Target, a Janthinobacterium ribonuclease family protein: MKAKRATLSLCLIAVSALFSSYSYAAKIPDCGKREPSKTLPTPQDSEYDAYRNAKTKAVAGGPGNTVFNNNEGRLPAAGKNEVYYEYYLGIGGDGGAGSHRAVLLVQTSGKRKLVQRYYTQDHYASFCSLKN

Starting design, a 78-residue minibinder: GLTPDEKDILETTREILEEERQRVQQQGTQPQQEQRQLRGLGGEQRRRAEQQNRENREFIRFLRKLLRRLEEEERQQQ

Co-folded model of the target and the binder:
């Protein structure tokens, strides 16, 4: 009886701790010098140009914005009326999709507002924050 | 009036469209540029590049519409 109740309590505590662990993300560091490149790494656009275009798409809304679900929880959870969008920042050196992305947090209630700007060079494995 | 983000977007939109105009002048039309890009690509890499090129053309059209909208909104303030 007590062992069953203690087991259930430990399971609930463990589940809560696991959700807290998954909910608690480390602070996202500033990108510093790891920002989208202004050099033309693609046939058409630099990473910086692709990032500039992404900010325009995110704030303007409409088609061309792809939701990023943040399923691995590496970024802070989106708040109420907030959505993450993801964008490719060019074609890789071999003509493939590459591993560089922008992930932009947008507040969608009222006039759309760009809340946060994140950058990854390793296909969403880690992120840094870009300045405004 | 325009929010700070909208002002930034207006300026960025103008820059992008001017850069596109200059690129067409210097490097040829968009289809010509795309044809050069696609040379040497095959299979899946080519399909991804073609999709990106379609999306880029749609984006330029969208920016022209966005520019008109934002400039109208800017004019209507005080």
């Amino acid at each position: 009886m007590k062992a069953k109740r203690a087991t259930l309590s430990l399971c609930l505590i463990a589940v809560s701790a696991l959700f807290s662990s998954y909910s608690y993300a480390a602070k996202i560091p500033d990108c510093g010098k790891r920002e989208p490149s202004k050099t033309l790494p693609t046939p058409q656009d630099s990473e910086y140009d692709a990032y500039r275009n992404a900010k325009t798409k995110a704030v303007a809304g409409g088609p061309g914005n792809t939701v990023f679900n943040n399923n691995e929880g590496r970024l802070p959870a989106a708040g109420k009326n907030e959505v993450y969008y993801e964008y490719y920042l060019g074609i890789g050196g071999d003509g493939g999709a590459g591993s560089h992305r922008a992930v932009l947090l947008v507040q969608t209630s009222g006039k759309r507002k760009l809340v946060q700007r994140y950058y990854t060079q390793d296909h969403y494995a880690s992120f840094c924050s870009l300045k405004n | 009036g325009l929010t700070p983000d909208e002002k930034d977007i207006l300026e960025t939109t103008r820059e992008i469209l001017e850069e596109e105009r200059q690129r067409v002048q210097q490097q040829g039309t968009q289809p010509q540029q795309e044809q050069r890009q696609l040379r040497g690509l095959g299979g899946e890499q080519r399909r991804r590049a073609e999709q990106q090129n379609r999306e880029n053309r749609e984006f330029i059209r969208f920016l022209r519409k966005l520019l008109r909208r934002l400039e109208e909104e800017e004019r209507q303030q005080q």

The site centres on a helical stretch of the target, Tyr48 to Ala60, with neighbouring loops and strands. The binder initially faces it with helix 1, including Ile9 and Thr12, and helix 3, including Phe59, Phe62 and Leu66.

All structures and binding effects here are computed, not measured. Each mutant is made from the parent, the best binder so far.

## Positions 5 and 45

Q: The binder's Asp5, in helix 1, hydrogen-bonds to the backbone of target Leu114, while Gln45, in helix 3, grazes target Gly95. How does mutating Asp5 to Phe and Gln45 to Leu change affinity?

A: Predicted affinity falls, and no reliable pose emerges. Phenylalanine cannot make that hydrogen bond, but either mutation could be responsible.

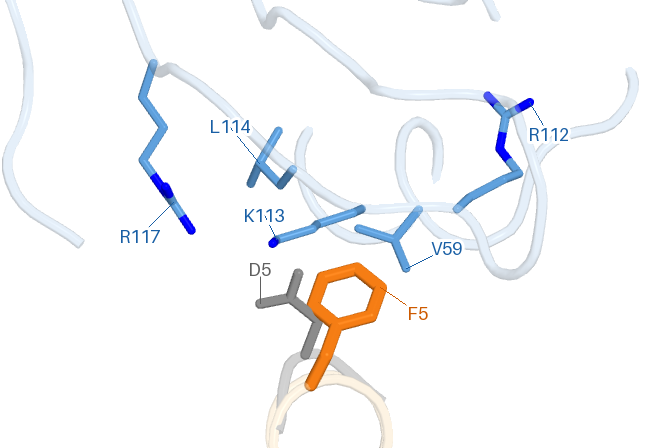
Asp5 to Phe, overlaid on the parent's pose, with the old side chain gray, the new orange, and target residues including Leu114 and Arg117 blue. Here and below, any dashes link polar atoms that lie close in one sampled model; the text follows the consensus of the predictions, so the two can differ.

## Position 45

Q: Does Gln45 to Asn, shortening the side chain beside target Gly95, make binding tighter or looser?

A: Looser, by prediction, with no dependable pose. So faint a contact hardly explains the loss.

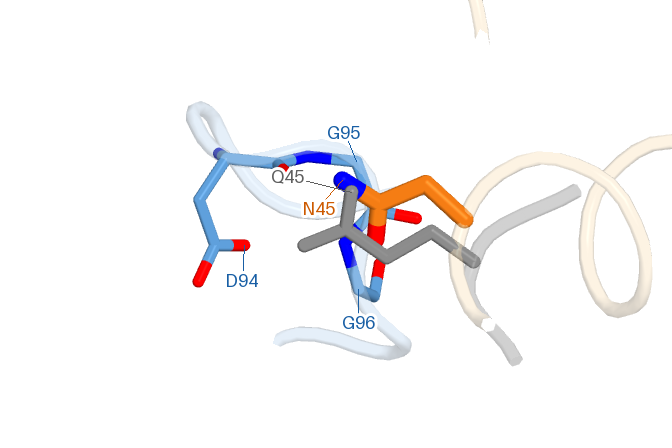
Gln45 to Asn, overlaid on the parent's pose near target Asp94, Gly95 and Gly96.

## Positions 5 and 37

Q: Asp5 bonds to target Leu114, and Gln37, in binder helix 2, brushes target Gln44. Would skipping Asp5 to Ile with Gln37 to Ser mean missing a better binder?

A: No, predicted binding declines and the placement is uncertain. Losing aspartate's hydrogen bond may contribute, though neither mutation is tested alone.

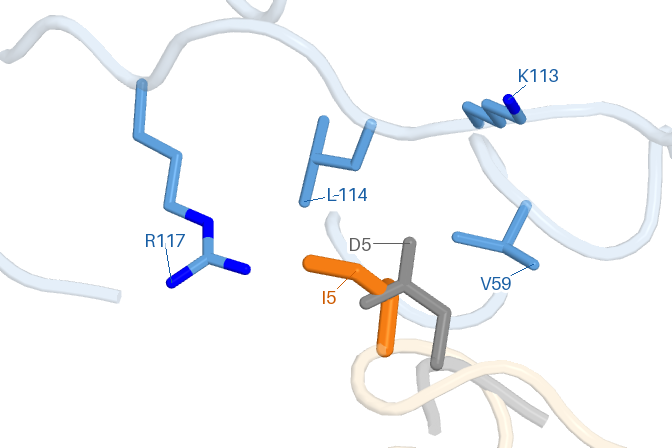
Asp5 to Ile near target Val59, Leu114 and Arg117.

## Position 45 again

Q: Could Gln45 to Glu, adding a charge at the glancing contact with target Gly95, boost binding?

A: No, it is expected to reduce binding, and no clear pose results. Repulsion from target Asp94 is conceivable, but would not explain the neutral asparagine's decline.

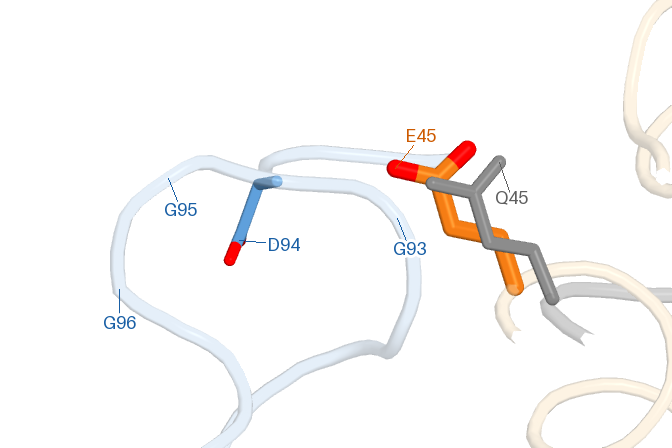
Gln45 to Glu near target Asp94 and Gly95.

## Position 62

Q: The binder's Phe62 rests on target Ala60. What does Phe62 to Glu do to affinity?

A: It greatly raises predicted affinity, and this mutant becomes the parent. Glu62 still meets Ala60, but the binder shifts. Asp5 gains salt bridges to target Lys55 and Arg117, and Asp8 gains one to target Arg52. The binder gives up Gly1's hydrogen bond and Glu6's packing with target Lys111, plus Glu19's bridge to Arg52. Removing the bulky ring plausibly lets the helices settle into a better fit.

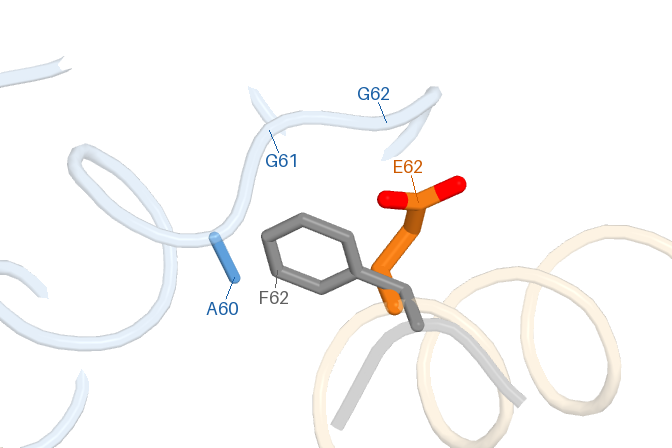
Phe62 to Glu near target Ala60, Gly61 and Gly62, with the old binder overlaid on the new pose.

## Position 69

Q: Arg69, in binder helix 3, lies against target Lys111. Does Arg69 to Lys tighten or loosen binding?

A: Modelled binding loosens. Lys69 keeps the charge but makes no lasting contact, suggesting that arginine's reach or guanidinium group matters.

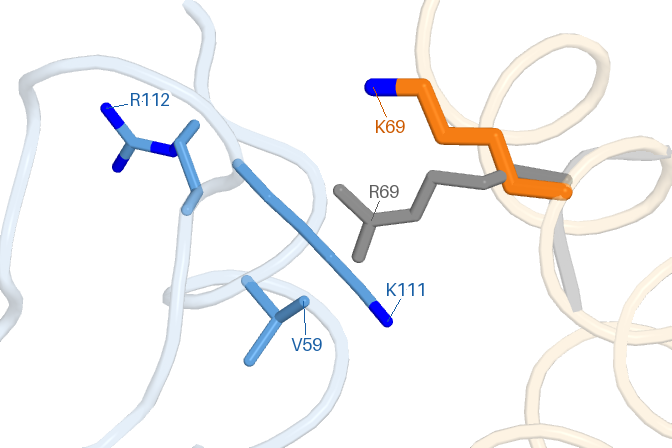
Arg69 to Lys near target Val59, Lys111 and Arg112.

## Positions 59 and 73

Q: In binder helix 3, Phe59 leans on target Lys57 and Glu73 forms a salt bridge with target Lys111. Would we miss anything by dropping Phe59 to Arg with Glu73 to Pro?

A: No, predicted binding is far weaker, with no trustworthy pose. Arginine may repel Lys57, while proline removes the bridge and can disrupt a helix. Their shares are unknown.

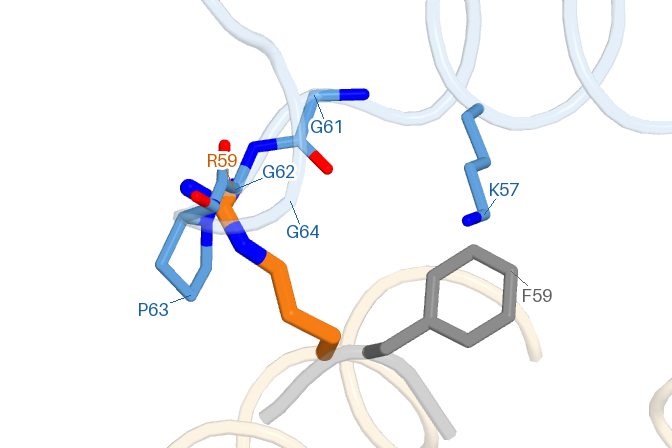
Phe59 to Arg, overlaid on the parent's pose near target Lys57 and Pro63.

## Position 66

Q: The binder's Leu66 nestles against target Val59 and Ala60. Could Leu66 to Ala strengthen binding?

A: No, computed binding drops sharply and the pose becomes uncertain. Alanine is probably too short to cover this hydrophobic patch.

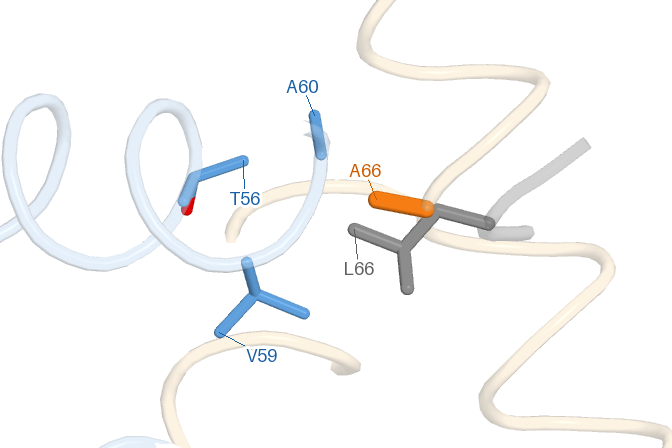
Leu66 to Ala near target Thr56, Val59 and Ala60.

## Positions 8 and 73

Q: Asp8 forms salt bridges with target Arg52 and Lys55, as Glu73 does with target Lys111. How does affinity respond to Asp8 to Leu with Glu73 to Lys?

A: It is predicted to fall steeply, without a reliable pose. Both mutations remove acids facing positive charges, and Lys73 may add repulsion, so either could contribute.

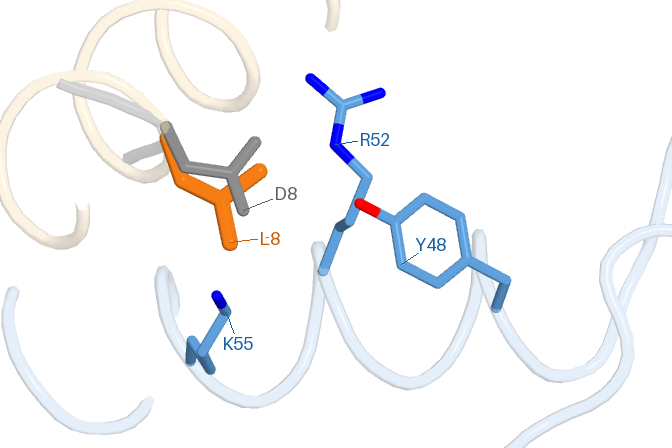
Asp8 to Leu, overlaid on the parent's pose near target Tyr48, Arg52 and Lys55.

## Position 8

Q: Asp8 to Tyr replaces the partner of target Arg52 and Lys55 with an aromatic residue. Is binding tighter or looser?

A: Far looser in the prediction, with no settled placement. Lost charge pairing and added bulk are both plausible causes.

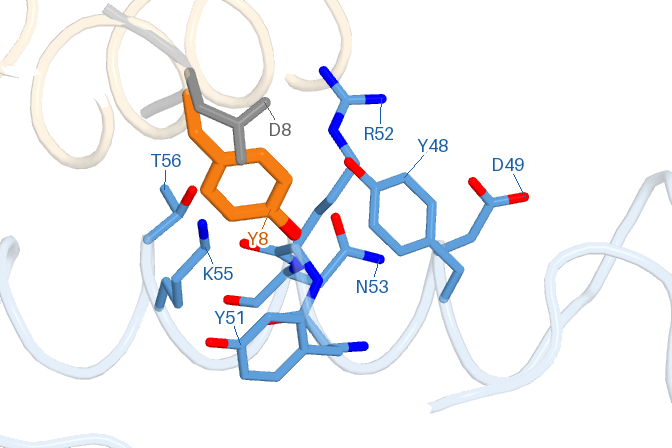
Asp8 to Tyr, overlaid on the parent's pose near target Tyr48, Arg52 and Lys55.

## Positions 5 and 55

Q: Asp5 now pairs with target Lys55 and Arg117, and Glu55, in binder helix 3, touches target Pro63. Would omitting Asp5 to Val with Glu55 to Met cost us a better binder?

A: No, modelled binding declines. Met55 still touches Pro63, but Val5 only skims target Leu114 and Arg117. The lost salt bridges are the likelier cause, though this is not isolated.

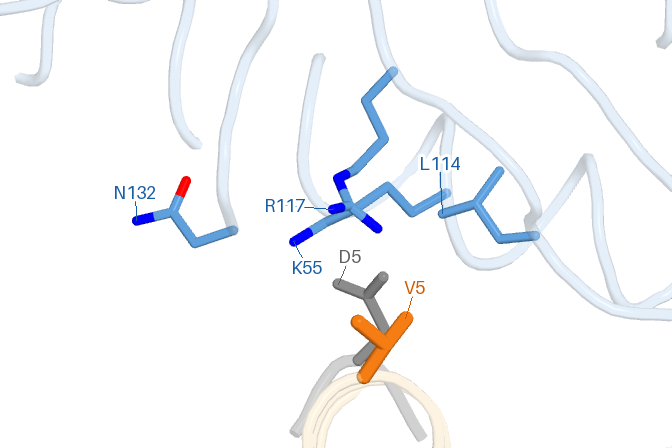
Asp5 to Val near target Lys55, Leu114 and Arg117.

## Positions 58 and 62

Q: Along binder helix 3, Glu58 contacts target Pro63 and Glu62 contacts target Ala60. Could Glu58 to Tyr with Glu62 to Asp boost binding?

A: No, predicted binding stays about level, so the parent stands. Asp62 keeps its contact while Tyr58 has no persistent partner, suggesting tolerant positions, unless the effects cancel.

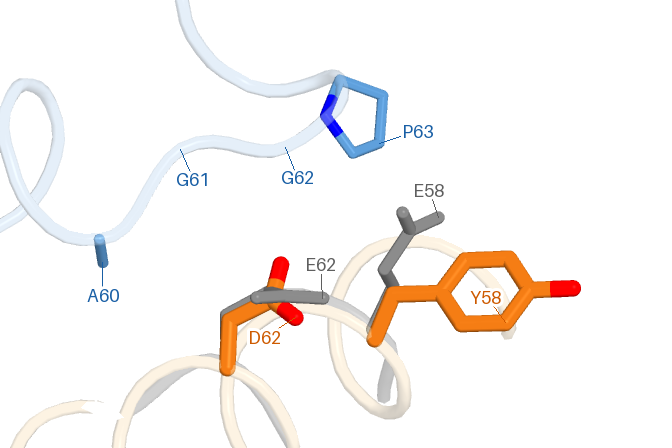
Glu58 to Tyr and Glu62 to Asp near target Ala60 and Pro63.

## Position 9

Q: The binder's Ile9 sits among target Lys55, Thr56 and Val59. How does Ile9 to Leu change affinity?

A: Computed affinity plunges, and no convincing pose remains. These residues are isomers, so the fit probably depends on where the side chain branches.

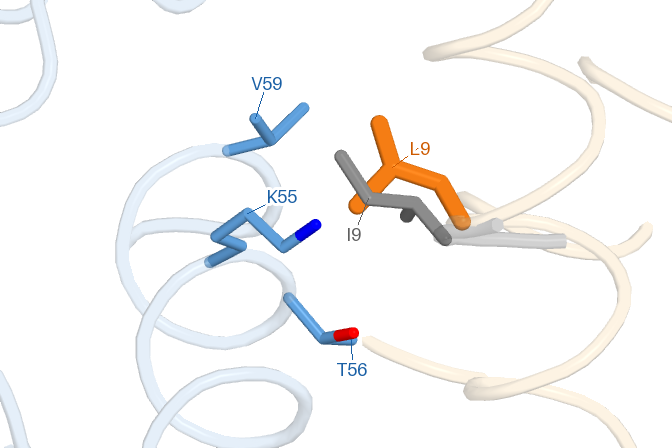
Ile9 to Leu near target Lys55, Thr56 and Val59.

## Positions 8 and 64

Q: Asp8 bridges target Arg52 and Lys55, while Arg64, in binder helix 3, has no stable target contact. Does Asp8 to Glu with Arg64 to Gln bind more tightly or more loosely?

A: More tightly, by prediction, and both mutations are carried forward. Glu8 keeps the Lys55 bridge, lies along Arg52 and hydrogen-bonds to target Tyr48. The binder's Arg69 gains a hydrogen bond to the backbone of target Arg112. Glutamate's extra reach may help, though Gln64 could contribute too.

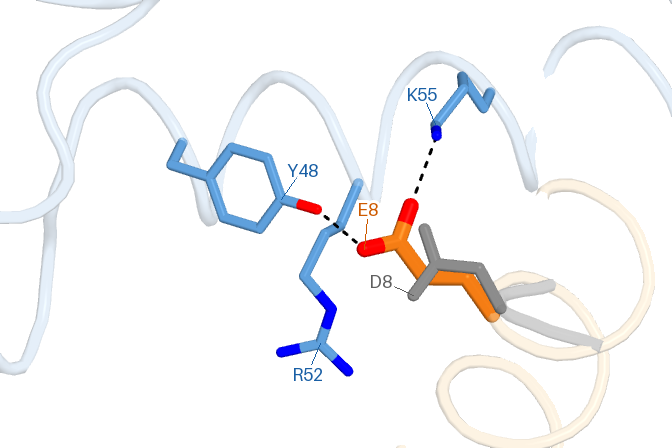
Asp8 to Glu near target Tyr48, Arg52 and Lys55.

## Position 9 again

Q: Ile9 to Thr alters the residue lodged against target Lys55, Thr56 and Val59. Would skipping it mean missing an improvement?

A: No, predicted binding is much weaker. Thr9 keeps only Val59. The binder's Thr12 and Ile16 gain contacts, but Asp5 loses its bridge to target Lys55 and its contact with target Asn132, and Glu8 loses its bond to target Tyr48. Threonine branches like isoleucine but seems too small and polar.

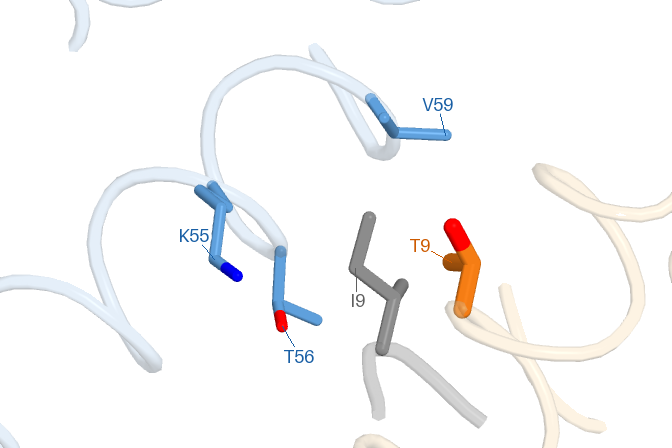
Ile9 to Thr near target Lys55, Thr56 and Val59.

## Positions 62 and 69

Q: Glu62 touches target Ala60, while Arg69 meets target Lys111 and bonds to target Arg112. Could Glu62 to Gln with Arg69 to Trp improve binding?

A: No, binding is expected to weaken. Both packing contacts survive, but Trp69 lacks the backbone hydrogen bond, one possible cause.

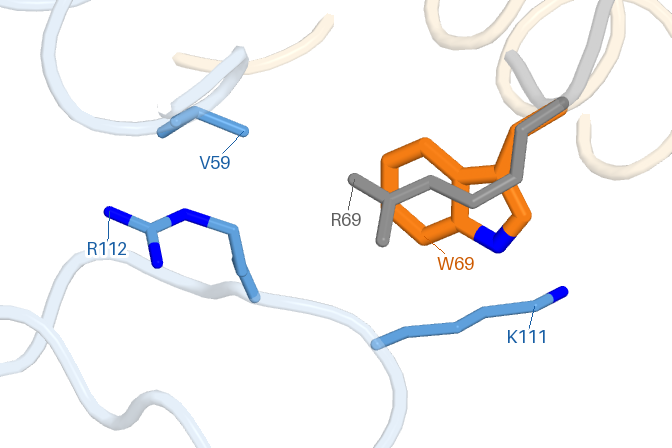
Arg69 to Trp near target Val59, Lys111 and Arg112.

## Position 62 alone

Q: How does Glu62 to Gln by itself, at the contact with target Ala60, affect affinity?

A: Predicted affinity is about unchanged, and the parent keeps Glu62. Gln62 still touches Ala60, so the charge seems dispensable, and the previous loss points to Trp69.

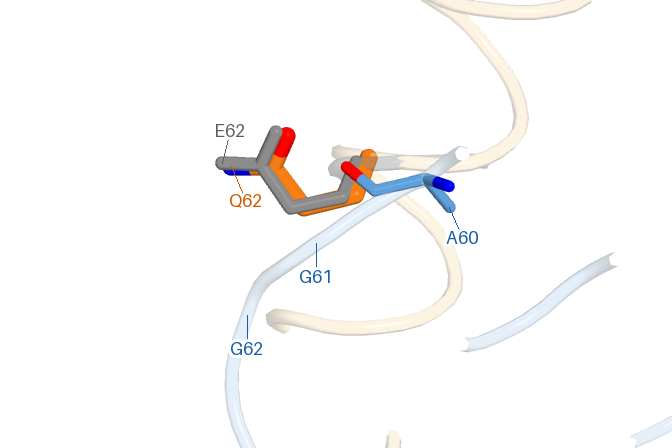
Glu62 to Gln near target Ala60, Gly61 and Gly62.

## Position 59

Q: The binder's Phe59 lies against target Lys57. Does Phe59 to Tyr tighten or loosen binding?

A: It tightens modelled binding, giving a new parent. Tyr59 stays on Lys57, while binder Arg69 leaves target Lys111. A hydroxyl may suit this polar neighbourhood, but no new contact explains the gain.

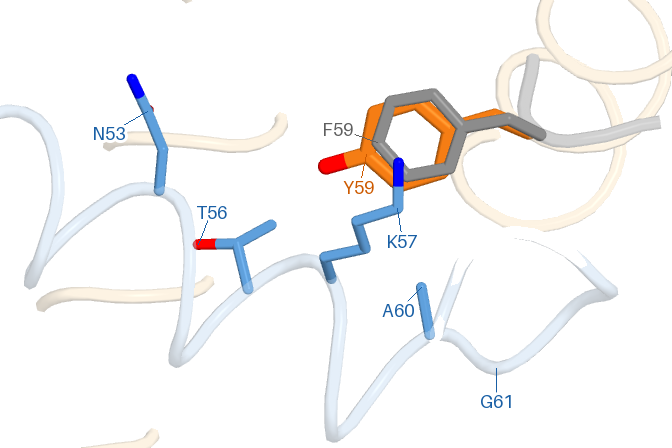
Phe59 to Tyr near target Asn53, Lys57 and Ala60.

## What the target wants

The best design carries Asp8 to Glu, Phe59 to Tyr, Phe62 to Glu and Arg64 to Gln. Its interface is confidently modelled, and it is predicted to bind far better than the start.

Final design: GLTPDEKEILETTREILEEERQRVQQQGTQPQQEQRQLRGLGGEQRRRAEQQNRENREYIRELQKLLRRLEEEERQQQ

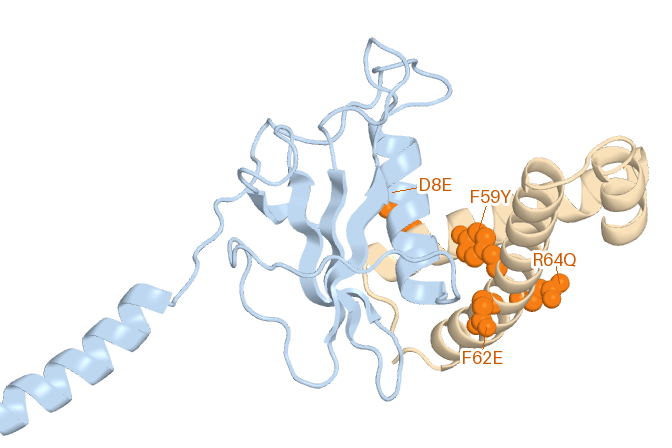
The final complex, with the target pale blue, the binder pale orange and the changed side chains as orange spheres.

On binder helix 1, the predictions favor acids facing the target's positive charges: Asp5 for Lys55 and Arg117, and Glu8 for Lys55 and nearby Tyr48. Beside them, they favor isoleucine at 9. Thr12 and Glu15 engage target Arg52 but are untested.

On helix 3, they favor tyrosine at 59 against target Lys57, a polar residue smaller than phenylalanine at 62, leucine at 66 over target Val59 and Ala60, and arginine at 69 reaching the backbone of target Arg112. Glu73 pairs with target Lys111, though its contribution is never isolated.

The predictions argue against replacing the acids at binder positions 5 and 8 with hydrophobic or aromatic residues, reshaping Ile9, shrinking Leu66 or, for unclear reasons, changing Gln45.